Client: I have a minibinder for a DUF1798 domain-containing protein from Bacillaceae.

The target sequence is MSNLYKKTTELIADINEAFHIYKTETKARETEADFYTEVKPFADRIHFRVQEWEPLAREWVITNKPKYLYPIQIKTAAENIGYLGVYVFQKNMKDKRITEMVKSVLYVLNQMKEQMSSDEE

The starting design is SVRRLLRLVKRDPPEGVRVALALYEEKIREARGRGDPARARTLERYYRILRENPDPDYAVPYFVMALAD

In silico complex, binder last:
Amino acid sequence: MSNLYKKTTELIADINEAFHIYKTETKARETEADFYTEVKPFADRIHFRVQEWEPLAREWVITNKPKYLYPIQIKTAAENIGYLGVYVFQKNMKDKRITEMVKSVLYVLNQMKEQMSSDEE
Amino acid sequence: SVRRLLRLVKRDPPEGVRVALALYEEKIREARGRGDPARARTLERYYRILRENPDPDYAVPYFVMALAD
């Protein structure tokens, strides 16, 4: 499997983890998450991973012209991934907004994974 | 608005950071002015963290969203 395939798979796991945090921890909190011990370590990991992923994903889309994927969607997904890394700790984020951001990001990531996992033809 | 500021942070990160810090200073003054010291203390803590972590990619968006209604 390609380097981009591995990075895309890592981000899918990260986004599923982020959504799990929002649904099971953030909504149950009485107080805010601690920025230095909870938010920043998670956000730093996701930020680092999306920064490595985005240029590879953009180049792959430009070069391979996969169905239903365009460079603007990579840019938008990268932005949303970064935002999700912190917004899932915000008690005041609306469920609908978090859910739609997760769905949007996972659509792009899963489409890439599916089209990369097919043989070169 | 919060959305306008988030767009500014993306478009011009140094300016977005400066405006976010200024907005926190304003909100702190407002909280003190209306006699809400608990809110003021919370905003002061966030402001300090934001000054220590002026990263436009995640920390600034996080603390800008913390001001949203």

How does it sit?

Consultant: The structures and binding effects here are all computed, not measured. Binder helix 3 meets target E32, F35 and Y36. The following loop sets binder Y58 against target A43, H47 and V86, while helix 4 lays binder Y62 among target F35, V39, V86 and Q90. In helix 1, binder K10 forms a salt bridge with target E79.

Client: The first trial is Y58W, in that loop. What happens?

Consultant: Predicted affinity is about the same, so the start remains the working design. Tryptophan gives up tyrosine's hydrogen bonds to target K40 and D44 but adds packing against F35 and K40. The extra surface may offset the lost bonds.

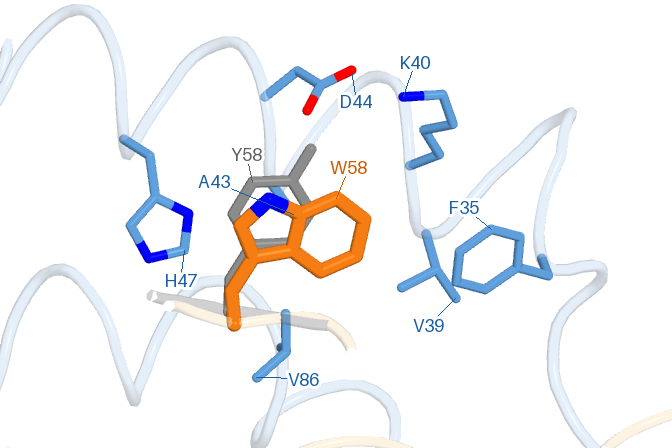
Y58W near target F35, K40, D44 and H47, with the old side chain gray, the new one orange and target residues blue. Here and below, any dashes link polar atoms that lie close in one sampled model; the description keeps to bonds found in a majority of the models.

Client: What about R3E, in helix 1?

Consultant: It is a better predicted binder and becomes the working design. Arginine has no steady partner, whereas glutamate forms a salt bridge with target R97, so complementary charge is the likely benefit. Binder Y62 also gains contact with target F89.

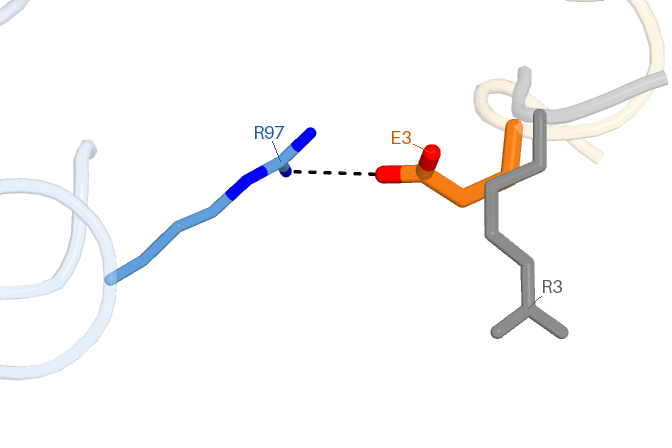
R3E beside target R97.

Client: And I49K, in helix 3?

Consultant: Predicted affinity is far lower, and I49 stays. Isoleucine rests against target F35 and Y36, but with lysine the binder cannot be placed reliably. A charged group probably suits this aromatic patch poorly.

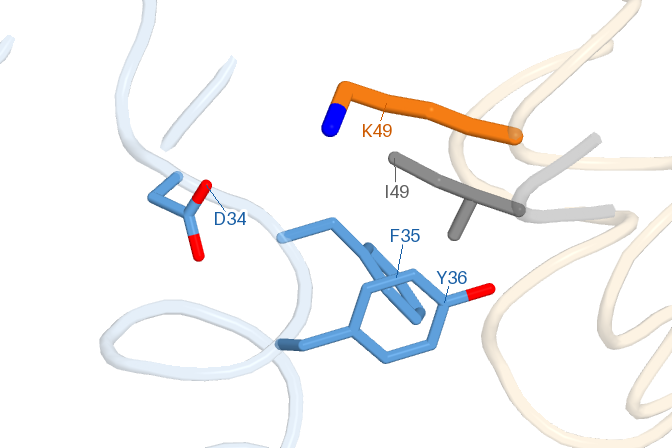
I49K with target D34, F35 and Y36.

Client: How does Y46R, in the same helix, fare?

Consultant: Predicted affinity is higher, and the mutation joins R3E in the working design. Going into this trial, the tyrosine only grazes target E32. Arginine makes a salt bridge with it, and binder R45 regains its own. This acidic loop residue appears to favor positive neighbors.

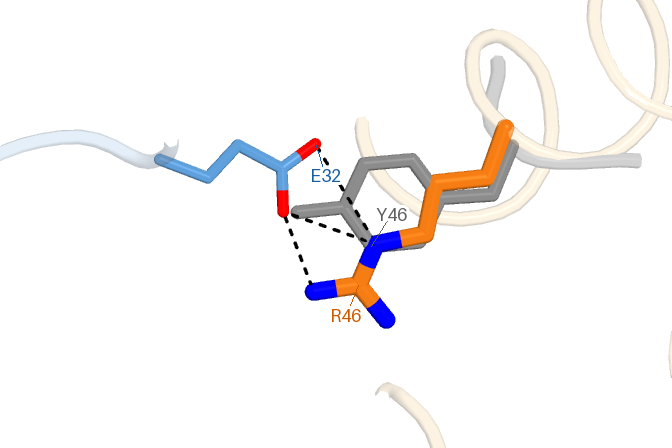
Y46R beside target E32.

Client: What does L6F do in helix 1?

Consultant: It gives a far poorer predicted binder and is dropped. Both leucine and phenylalanine merely brush target Y87, so the contacts don't explain the loss.

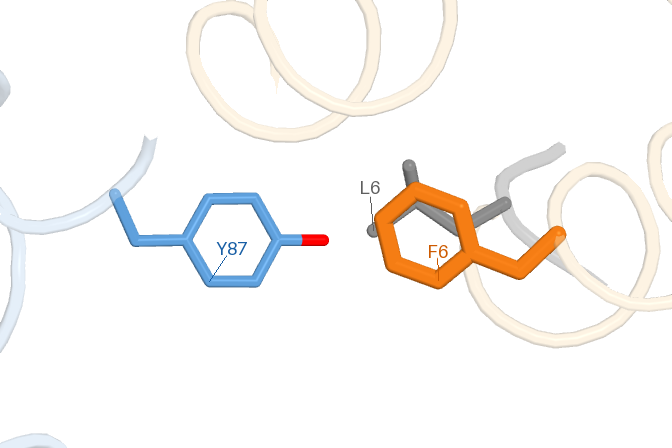
L6F near target Y87.

Client: And F63Y, in helix 4?

Consultant: Predicted affinity is much lower, so F63 remains. Either ring lies against target F35, but the mutant loses the hydrogen bond from binder Y58 to target K40. The added hydroxyl may be hard to accommodate in a nonpolar spot.

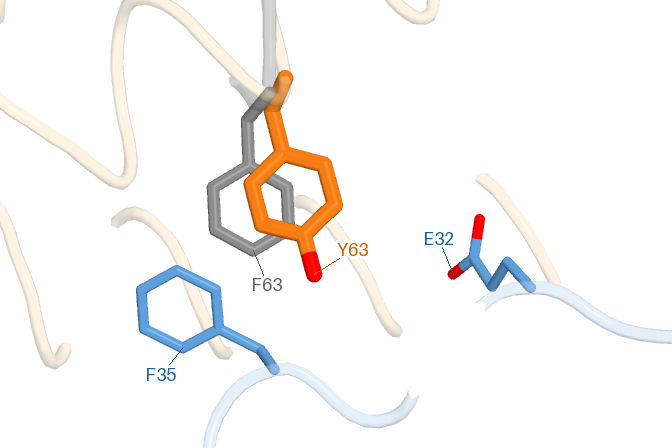
F63Y with target E32 and F35.

Client: What comes of E52L, in helix 3?

Consultant: A far poorer predicted binder, which is set aside. Glutamate hydrogen-bonds to target Y36, while leucine has no side-chain acceptor and hardly reaches it. A new contact between binder D69 and target N92 apparently cannot compensate.

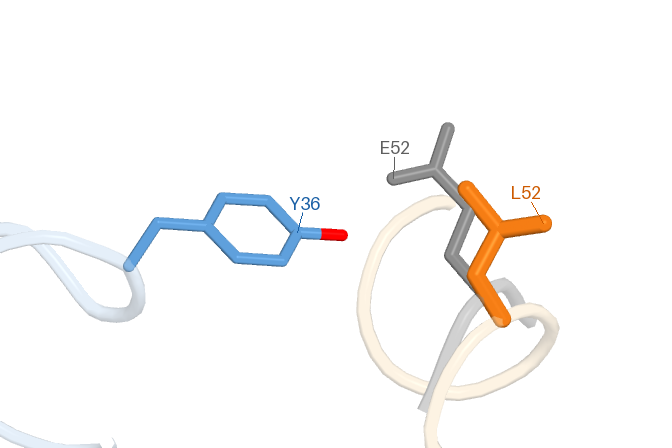
E52L beside target Y36.

Client: How about N53V, in the loop after helix 3?

Consultant: Predicted affinity is lower, and N53 is kept. Asparagine nestles against target F35 and Y36 and hydrogen-bonds to the latter; valine only skims them. Binder Y58 gains contact with target G82 but loses A43 and its bonds to K40 and D44, suggesting that asparagine helps position the loop.

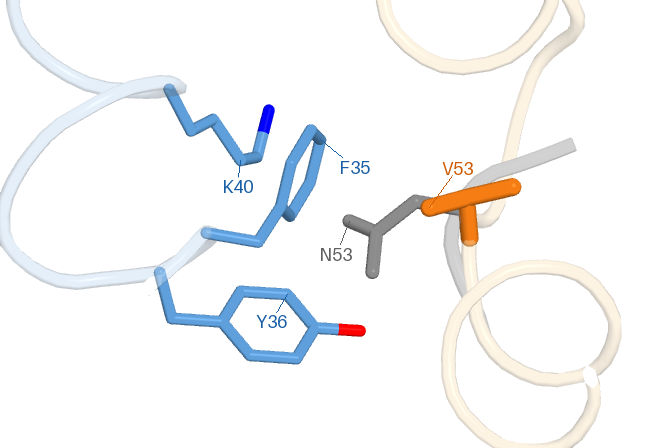
N53V with target F35, Y36 and K40.

Client: Back in helix 3, what happens with I49Y?

Consultant: The design is a much poorer predicted binder, so isoleucine stays. Its fit against target F35 and Y36 gives way to a complex too uncertain to interpret. Tyrosine is uncharged, so size or shape may matter here as well as charge.

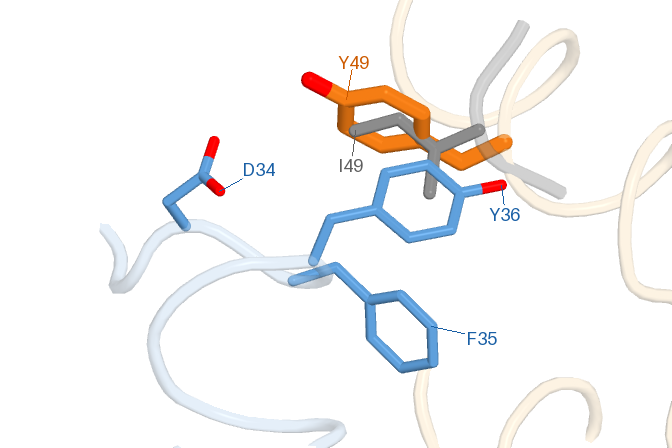
I49Y with target D34, F35 and Y36.

Client: And E52D, in that helix too?

Consultant: Predicted affinity is lower, and the working design keeps E52. As with leucine, the hydrogen bond to target Y36 fades to a marginal contact, while binder D69 meets target N92. Aspartate retains the charge but is one carbon shorter, so reach seems to count.

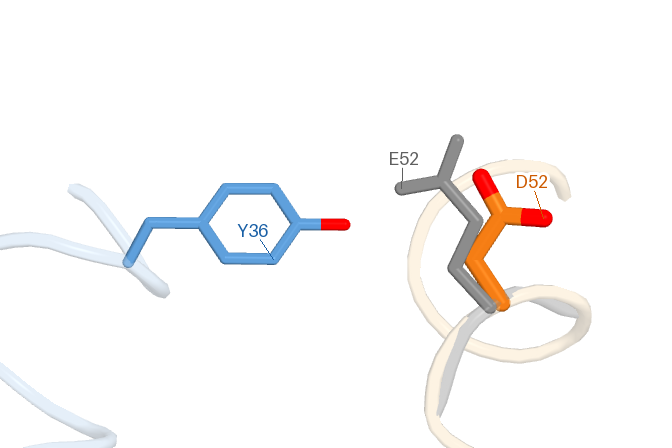
E52D beside target Y36.

Client: What does M65V do in helix 4?

Consultant: It makes a better predicted binder and is carried forward with R3E and Y46R. Valine preserves methionine's contacts with target Y87 and M93 and the backbone hydrogen bond to N92, and it adds contact with target Q90. A compact, less flexible side chain may settle more easily against this loop.

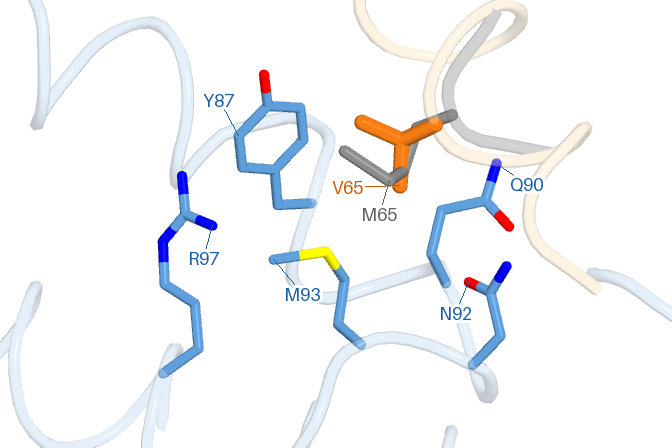
M65V among target Y87, Q90, N92 and M93.

Client: How does G16A, in helix 2, turn out?

Consultant: Predicted affinity is lower, so glycine remains. Neither residue has a lasting contact with the target, but binder A59 loses touch with target F35. The added methyl may act indirectly, through the binder's fold.

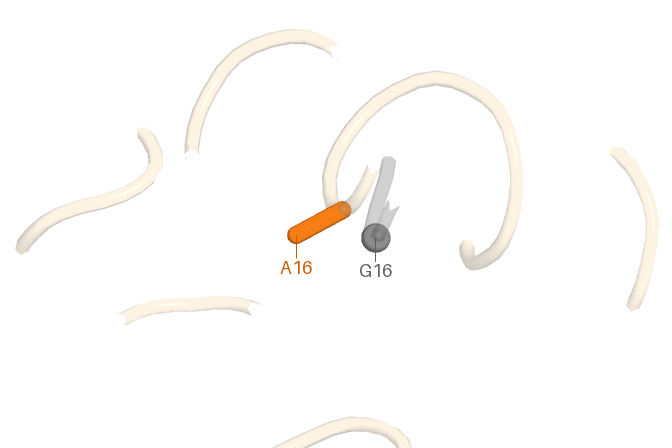
G16A, with no target residue close enough to draw.

Client: What about D57P, in the loop before helix 4?

Consultant: That is a far poorer predicted binder, and it is not kept. Both residues touch target H47, but the surroundings shift. Binder I49 and N53 lose packing against target Y36, and binder Y58 trades target H47 for F35. Binder V60 and P61 gain target Y83 and V86, respectively. Proline's constrained backbone probably reshapes the loop unfavorably.

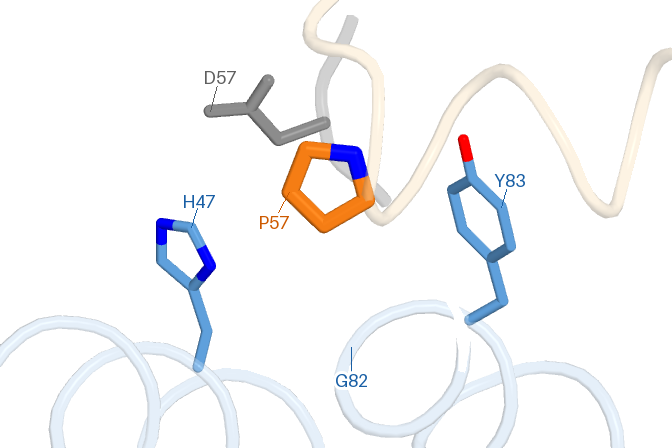
D57P with target H47, G82 and Y83.

Client: And its loop neighbor, P56D?

Consultant: Predicted affinity is essentially unchanged, and the working design stays as it is. Proline has no regular target partner. Aspartate forms a salt bridge with target K40 but sits near the negative D44. Binder Y58 and Y62 gain packing while N53 and D57 lose some, so the effects plausibly cancel.

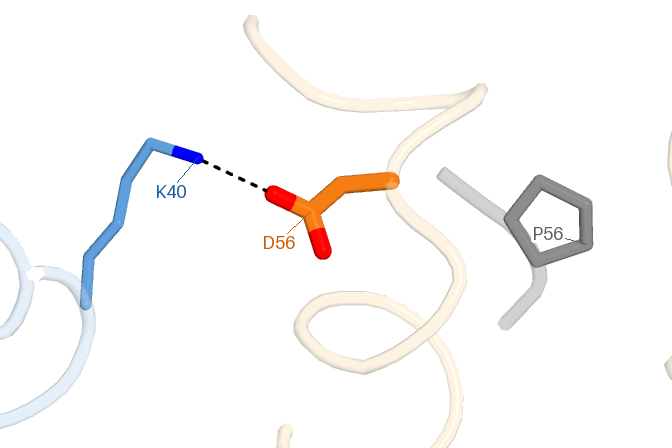
P56D near target K40, with the old binder laid onto the new pose.

Client: What is the result of I49F, in helix 3?

Consultant: Much lower predicted affinity, so I49 is retained. No dependable placement emerges to compare with isoleucine's contacts at target F35 and Y36. Since lysine, tyrosine and the nonpolar phenylalanine all fare badly, I infer that the site needs isoleucine's compact, branched shape.

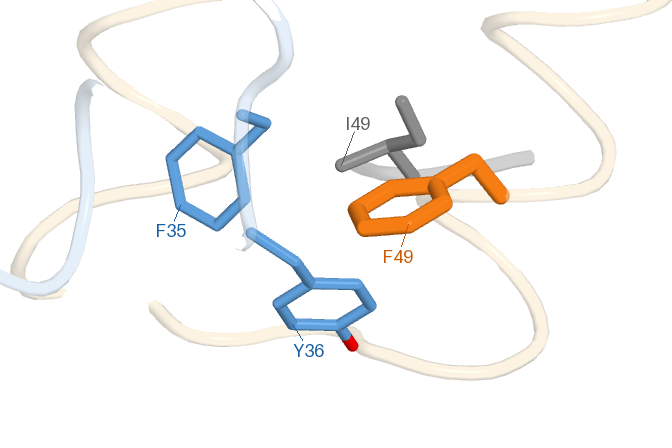
I49F with target F35 and Y36.

Client: And L6K, in helix 1?

Consultant: It is a poorer predicted binder, and leucine stays. Lysine, like leucine and phenylalanine, makes only glancing contact with target Y87, which leaves the result unexplained. Perhaps leucine supports the binder's own helix packing in a way neither replacement does.

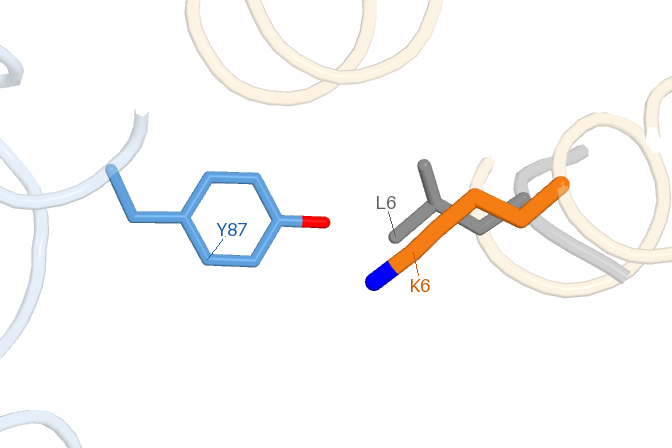
L6K near target Y87.

Client: Which design is best overall?

Consultant: The one carrying R3E, Y46R and M65V. It is a far better predicted binder than the start, and its interface is modelled with confidence.

Its sequence is SVERLLRLVKRDPPEGVRVALALYEEKIREARGRGDPARARTLERRYRILRENPDPDYAVPYFVVALAD

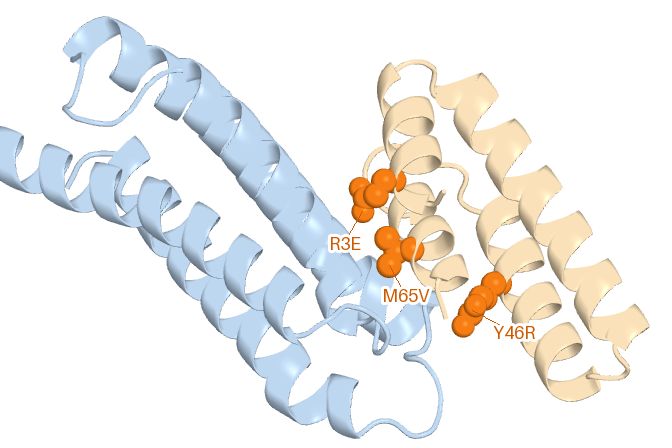
The whole final complex, with the target pale blue, the binder pale orange and the side chains that differ from the start as orange spheres.

Client: So what does this target want from a binder?

Consultant: The predictions favor a closely fitted center around target F35 and Y36. On the binder, that means a compact, branched I49, an F63 ring without a hydroxyl, and polar E52 and N53 able to hydrogen-bond to target Y36. Binder position 58 accepts either tyrosine or tryptophan against target A43, H47 and V86, and a small branched residue at binder position 65 suits target Y87, Q90 and M93. Binder Y62 and K10 also carry contacts, though no trial varies them.

Around that center, the predictions favor complementary charges: an acid at binder position 3 for target R97, and arginines at binder positions 45 and 46 for target E32. They disfavor aromatic rings or lysine at binder positions 6 and 49, a shorter or nonpolar residue at 52, valine at 53, and backbone restrictions such as proline at 57 or alanine in place of G16.